# Tuning a nanobody against a YgjP-like metallopeptidase domain

The target is a YgjP-like metallopeptidase domain-containing protein from the Parcubacteria group, and this sequence may be just one domain of it.

Target: MWFVRGKKKVARRQSRRAPARDAHYAEYKEHAREIITARVAYWNQTYQFSYGRIAIKNQRRCWGSCSEKQNLNFNYKIIFLPEALMDYVVVHELCHLAELNHSKHFWAEVAKSFPEYKEHARHLERITHVPARGFPSSVVATQEILA

The binder is a nanobody (VHH), numbered sequentially along its chain rather than by an antibody scheme.

Starting design: EVQLVESGGGLVQPGGSLRLSCAASGRTSDLIEMAWFRQAPGQEREFVAGIYVNIGGTLYADSVRGRFTNSRDNSKNTLYLQMNSLRAEDTAVYYCAASEDILEGPEWDASDFQYWGQGTLVTVSS

The site combines helices, carrying target H24, Y28, K77, I79, F80 and H123, with loops carrying W63, L81, P82 and I127 through V130. All structures here are computed, and every binding outcome is a prediction drawn from them, not a measurement. Changes are always made in the binder, on the best design so far, which is initially the starting design.

## 1. S29Y

Binder S29, in CDR1, only grazes target P82. Is the S29Y design predicted to hold the target more tightly?

Seemingly not; its modeled grip loosens, so serine stays. Y29 still just brushes P82, and the binder shifts its pose. The large ring may disturb the fit without finding a partner.

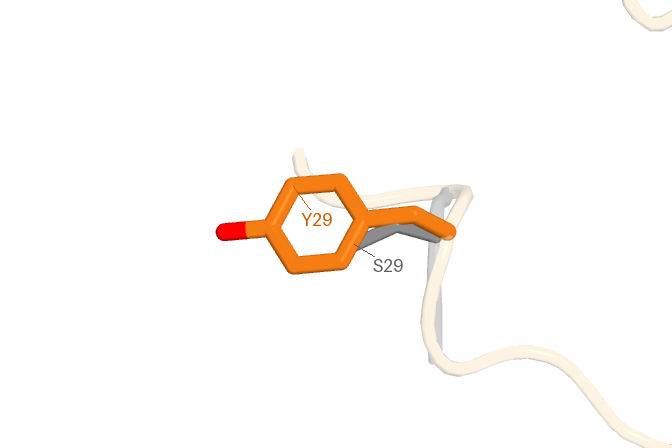
S29Y, with the old binder laid onto the new pose and no target residue near enough to draw; close-ups show old side chains in gray, new ones in orange and target residues in blue. Dashes in these pictures mark polar contacts in a single prediction; the text counts only contacts that most of the models share.

## 2. Y52L+I55V

In CDR2, binder Y52 hydrogen-bonds to target H24 and rests against Y28 and F80, while binder I55 lies against target Y28, I79 and F80. What verdict describes the predicted binding consequence of Y52L+I55V?

Decline, and a large one; the pair is discarded. The design has no reliable pose from which to read contacts. Leucine lacks tyrosine's ring and hydroxyl, and valine is shorter than isoleucine, but this design cannot separate their effects.

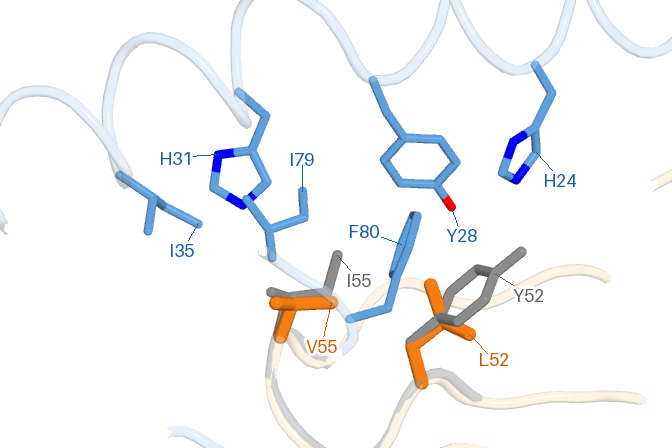
Y52L+I55V laid onto the earlier design's pose, with target H24, Y28, H31, I35, I79 and F80.

## 3. D101N

Binder D101, in CDR3, makes only glancing contact with target R126 and I127. Do the predictions favor prioritizing D101N?

Yes; predicted binding rises, and this becomes the best design so far. N101 hydrogen-bonds to target T128, including its backbone, and binder E104 gains contact with target R21. Asparagine's amide can donate hydrogen bonds where a charged aspartate only accepts them, which probably suits this loop.

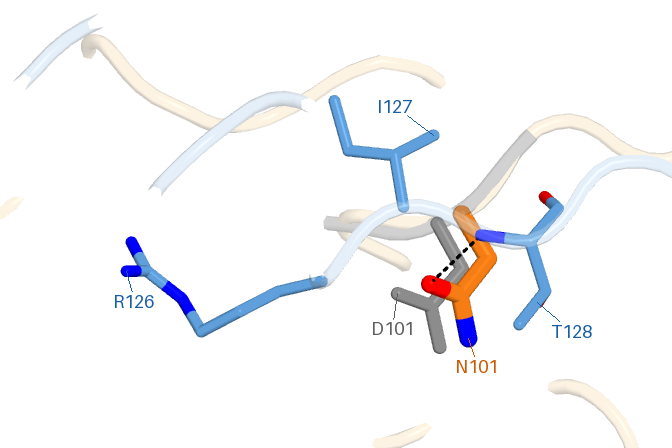
D101N beside target R126, I127 and T128.

## 4. E104I+Q114A

In CDR3, binder E104 touches target R21 and forms a salt bridge with K77, while binder Q114 has no lasting target contact. Is E104I+Q114A a predicted help, a hindrance or neither?

A help, by the model, and both changes join D101N in the best design so far. I104 packs against target H24 and V130 and makes a backbone-to-backbone hydrogen bond with V130; A114 stays off the interface. Nonpolar packing may be worth more here than the salt bridge, though neither change is tested alone.

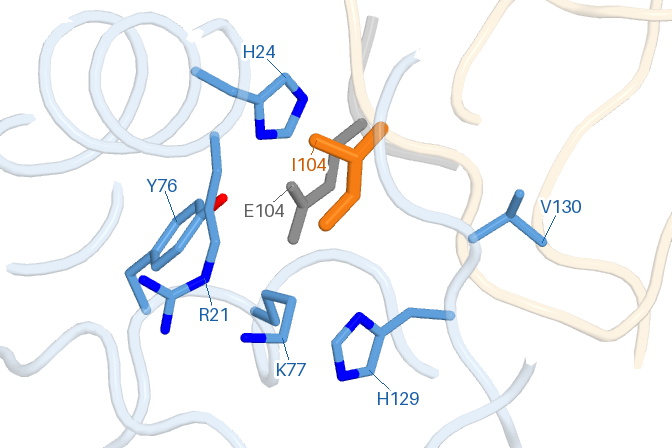
E104I among target R21, H24, Y76, K77, H129 and V130.

## 5. S29T+I32V

Binder S29 skims target P82, and binder I32, also in CDR1, nestles against target F80, P82 and I127. Does S29T+I32V compromise predicted binding?

Yes, severely, and neither change is kept. T29 remains marginal, while V32 touches L81 and P82 but misses F80 and I127. Binder N54 also moves a backbone hydrogen bond from target F80 to I79. Valine may be too short to span this hydrophobic patch, although S29T could share the blame.

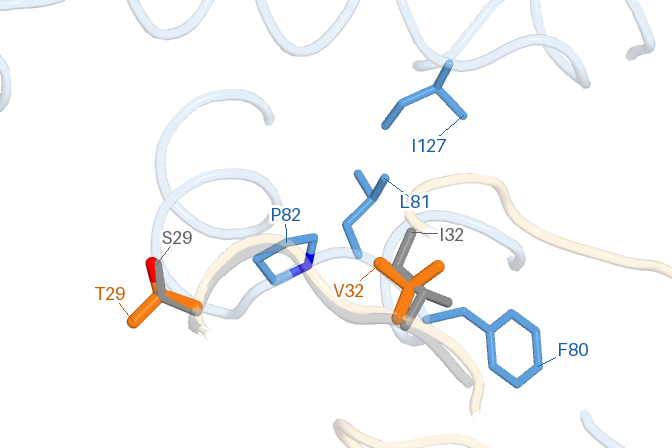
I32V and S29T, with target F80, L81, P82 and I127.

## 6. I55Y+I102V

Binder I55 contacts target Y28, I79 and F80. Binder I102, in CDR3, lies against target W63, K77, F80 and I127, with backbone hydrogen bonds to T128 and V130. In short, what is the expected effect of I55Y+I102V?

It is expected to diminish binding, so both isoleucines stay. Y55 keeps the old partners and adds packing and a hydrogen bond with target H31. V102, however, loses W63, I127 and the bond to V130. Binder D30 also lets go of target H123, and binder Y52 of target Y28. These losses plausibly outweigh the gain, but either change could contribute.

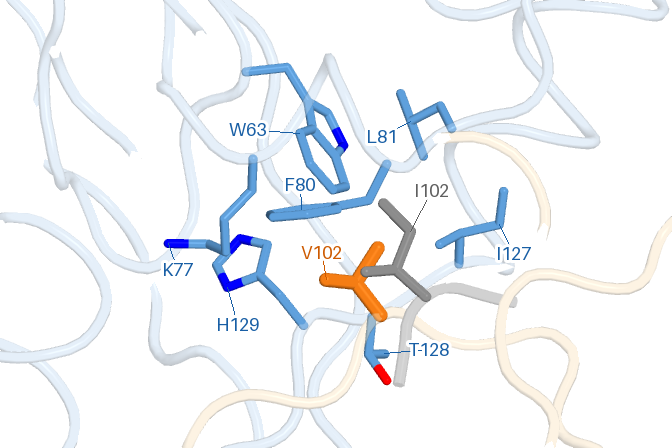
I102V with target W63, K77, F80, L81, I127, T128 and H129.

## 7. G57S

Binder G57, in CDR2, sits at the fringe of target Y28. Does the G57S design grip more tightly in the model?

Seemingly not; its predicted grip stays similar, and glycine is retained. S57 leans on Y28 and hydrogen-bonds to it. Binder N54 gains contact with target E83 and trades its F80 backbone bond for one to I79. A hydrogen bond at the rim may do little more than replace one with water.

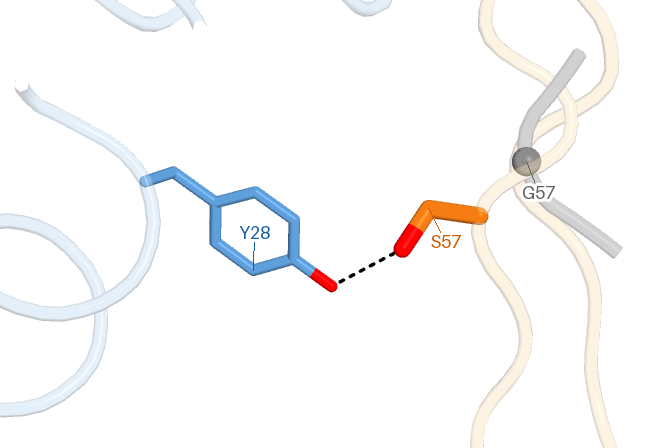
G57S next to target Y28.

## 8. D109K

Binder D109, in CDR3, lightly brushes target R133. What does D109K mean for predicted binding?

Decline, so aspartate remains. K109 finds no stable partner, and binder I102 loses contact with target I127. That lost packing may matter, though the contacts do not show how lysine causes it.

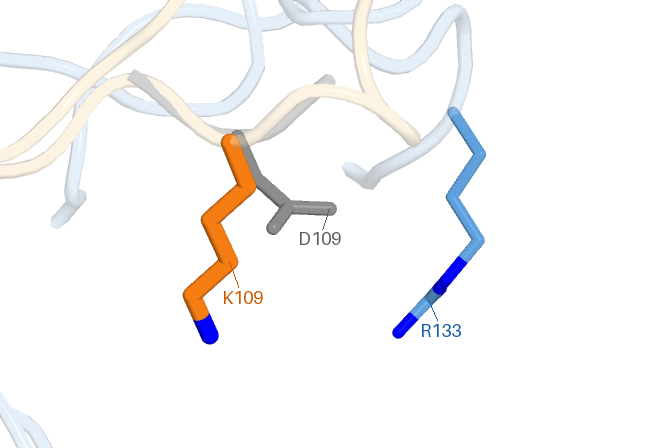
D109K near target R133.

## 9. S29D+L103I

Binder S29 is at the edge of target P82, and binder L103, in CDR3, rests on target V130. Does S29D+L103I deserve priority on predicted binding?

No; predicted binding falls, and the pair is dropped. D29 still only grazes P82, I103 loses V130, and binder N54 switches from the target's F80 backbone to that of I79. Isoleucine branches closer to the backbone than leucine and may reach V130 less easily, but the added charge at 29 could also count.

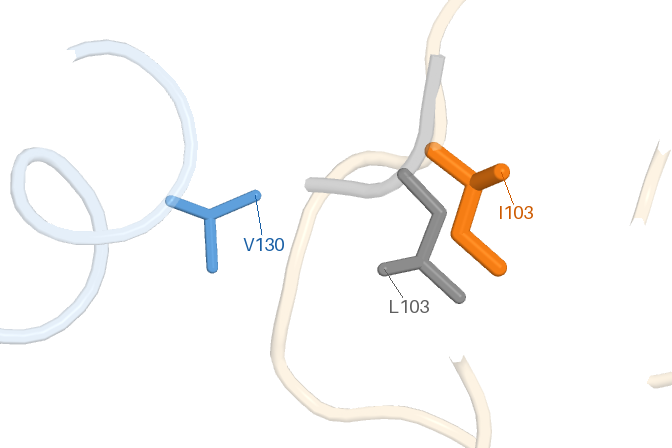
L103I near target V130.

## 10. G57R

With no side chain, binder G57 hardly meets target Y28. What is the computed verdict on G57R: help, hindrance or neither?

Neither, really, in the prediction, so glycine stays. R57 lies against Y28 and forms a salt bridge with target E27. Binder I55 gains target H31, while binder N54 gains target E83 and again swaps F80 for I79. As with serine, added contacts bring no clear benefit, perhaps because this edge is exposed to water.

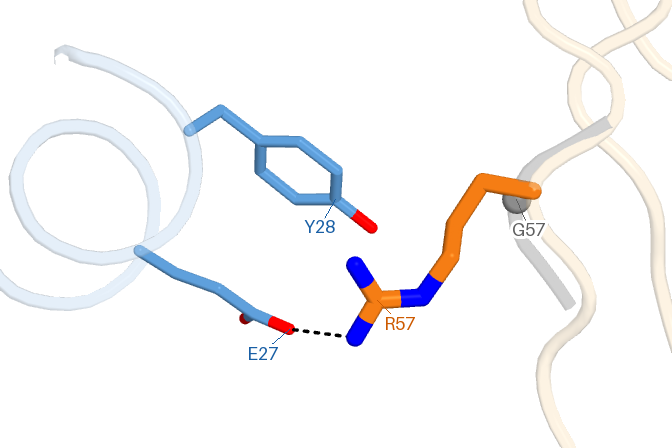
G57R with target E27 and Y28.

## 11. Y52L

Binder Y52 hydrogen-bonds to target H24 and sets its ring against Y28 and F80. Does Y52L on its own compromise modeled binding?

Yes, predicted binding is badly compromised, and tyrosine is kept. No dependable pose emerges, so Y52L alone could account for the result of design 2. Tyrosine probably acts as an anchor, combining aromatic packing with a hydrogen bond that leucine's side chain cannot make.

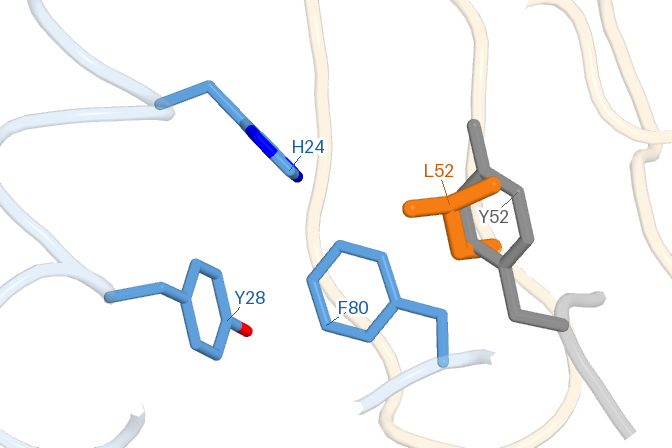
Y52L with target H24, Y28 and F80.

## 12. L31R

Binder L31, in CDR1, has no persistent contact with the target. Briefly, what effect on binding is expected from L31R?

It is expected to diminish binding greatly, and leucine stays. The model cannot place this design with confidence, and the contacts offer no explanation. One possibility is that leucine supports the loop that presents binder I32, a job a long, charged arginine would do poorly.

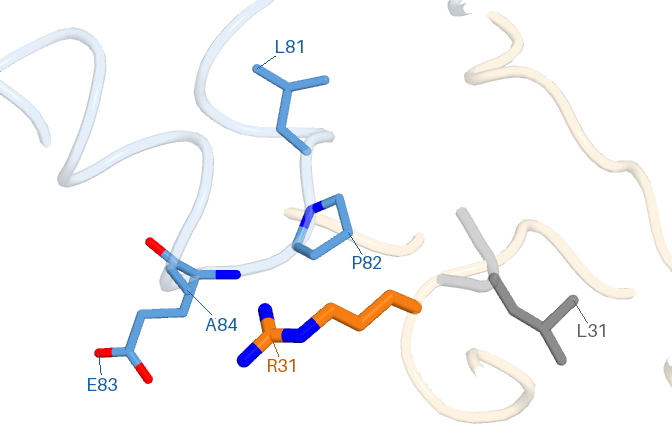
L31R laid onto the earlier design's pose, with target L81, P82, E83 and A84.

## 13. E33V

Binder E33, in CDR1, makes no sustained target contact. Is the E33V design predicted to hold on more tightly?

Seemingly yes; its modeled grip tightens, and E33V joins the best design so far. V33 does not engage the target either. Binder N54 moves its backbone bond from target F80 to I79, but that also happens in weaker and unchanged designs, so the contacts do not explain the gain. Valine might help indirectly by steadying the binder's loops.

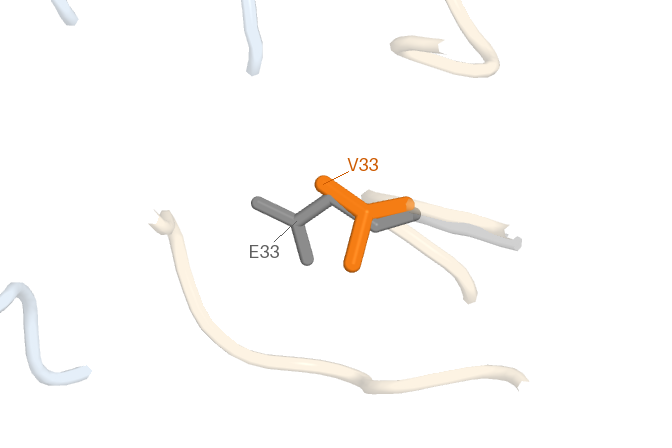
E33V, with no target residue close enough to draw.

## 14. D109R

In the best design so far, binder D109 has no regular target partner. Which verdict sums up the predicted binding consequence of D109R?

None, so the change is not adopted. R109 touches target G134 and hydrogen-bonds to its backbone, apparently too peripheral a contact to matter. Since arginine is tolerated, positive charge alone is an unlikely explanation for lysine's result, although the two are tested on slightly different binders.

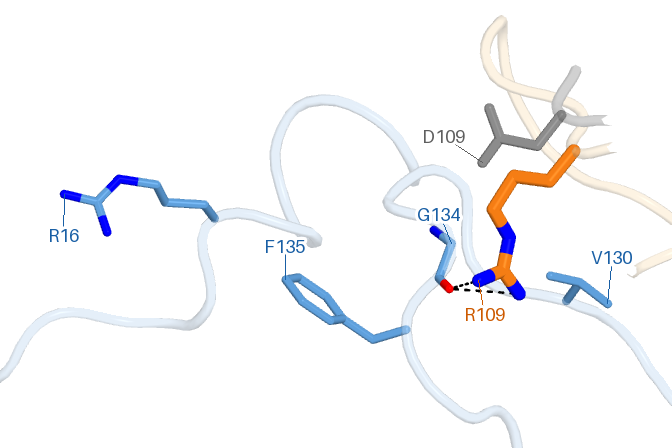
D109R with target R16, V130, G134 and F135.

## 15. D30N+T58L

Binder D30, in CDR1, rests against target H123, while binder T58, in CDR2, has no consistent target contact. Do the predictions give a reason to prioritize D30N+T58L?

No particular reason; predicted binding is about the same, and neither is carried forward. N30 keeps the H123 contact, and L58 remains off the interface. The similar shapes of aspartate and asparagine may matter more here than charge.

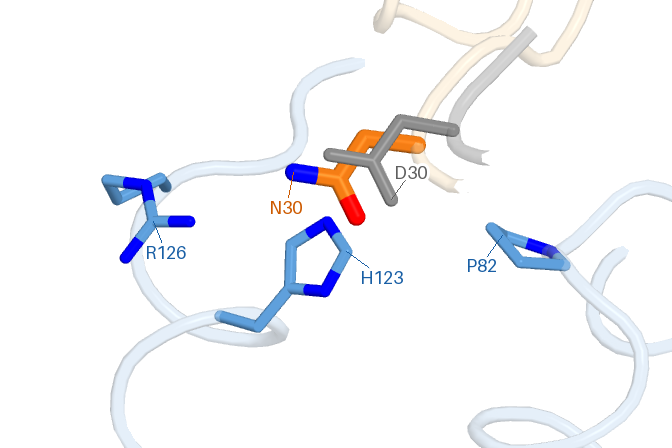
D30N with target P82, H123 and R126.

## 16. I104V

Binder I104 now sits against target H24 and K77. Would the model call I104V a help, a hindrance or neither?

Neither; predicted binding barely moves, so isoleucine stays. V104 keeps H24, exchanges K77 for H129 and makes a backbone-to-backbone hydrogen bond with target A132. Binder D109 also picks up target R133. This position seems able to accommodate either branched, nonpolar side chain by adjusting its partners.

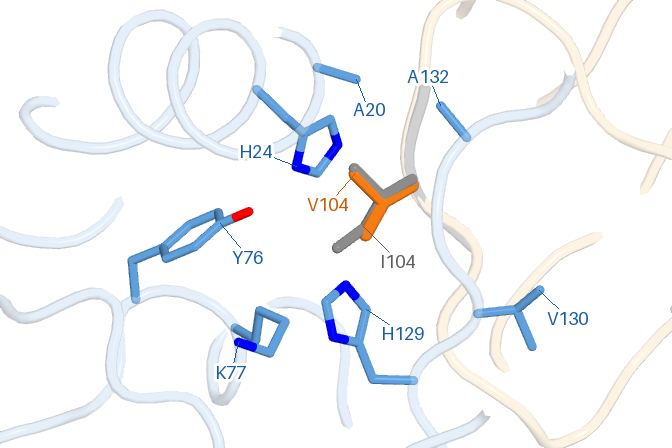
I104V among target A20, H24, Y76, K77, H129, V130 and A132.

## 17. I32W

Binder I32 fits against target F80, L81, P82 and I127. Is I32W predicted to compromise binding?

Yes, predicted binding drops sharply, and isoleucine is retained. W32 keeps L81, P82 and I127 but loses F80, and the pose shifts. Binder P106 gains target A20, R21 and H24, but binder D30 leaves target H123, and binder N54 and N101 lose their bonds to the backbones of target I79 and T128, respectively. Tryptophan is probably too bulky for this patch. With the valine result, this suggests a narrow range of suitable sizes.

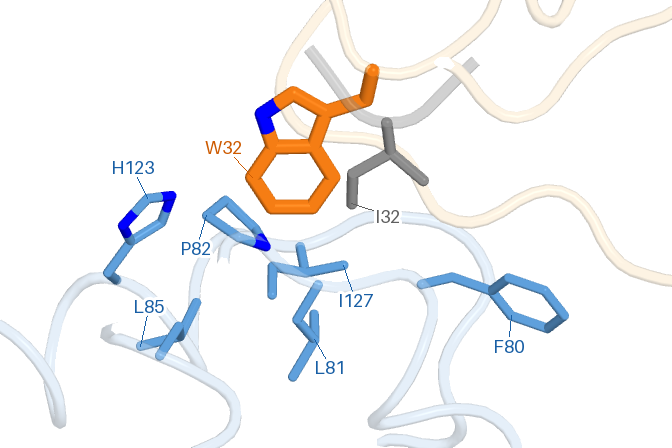
I32W with target F80, L81, P82, L85, H123 and I127.

## The final design

The best design overall is design 13, carrying E33V+D101N+E104I+Q114A. It is predicted to bind far better than the starting design, and its interface is modeled with confidence.

Final design: EVQLVESGGGLVQPGGSLRLSCAASGRTSDLIVMAWFRQAPGQEREFVAGIYVNIGGTLYADSVRGRFTNSRDNSKNTLYLQMNSLRAEDTAVYYCAASENILIGPEWDASDFAYWGQGTLVTVSS

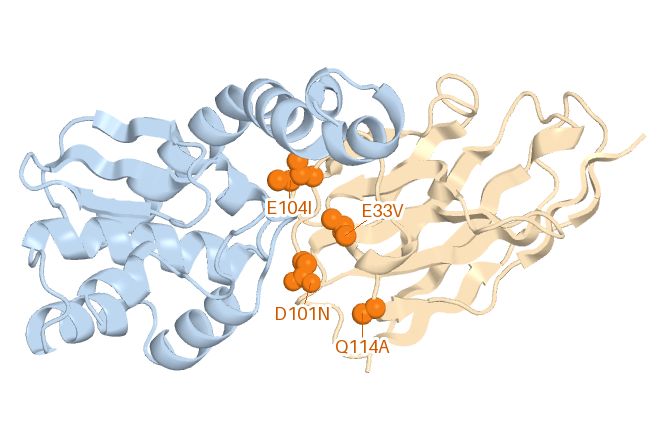
The whole final complex, with the target in pale blue, the binder in pale orange and side chains that differ from the start as orange spheres.

## What this target wants from a binder

The predictions favor close-fitting hydrophobic side chains around target F80, which binder I32, Y52, I55 and I102 all touch. Keep isoleucine at 32 for the patch formed by target F80, L81, P82 and I127, and tyrosine at 52 for target H24, Y28 and F80. Isoleucines at 55 and 102 and leucine at 103 also look worth keeping, though they are changed only in pairs.

Around this core, the model favors neutral amides that bond to the target's backbone: binder N101 to T128, and binder N54, never varied, to I79 and L81. Isoleucine or valine suits binder position 104, beside target H24. Away from direct contact, the predictions favor leucine over arginine at 31 and valine over glutamate at 33.

They argue against tryptophan at 32, leucine at 52, tyrosine at 29 and lysine at 109, and less conclusively against valine at 32 or 102. Extra hydrogen bonds or salt bridges from binder positions 57 and 109 bring no clear predicted gain, so preserving the fit around target F80 comes first.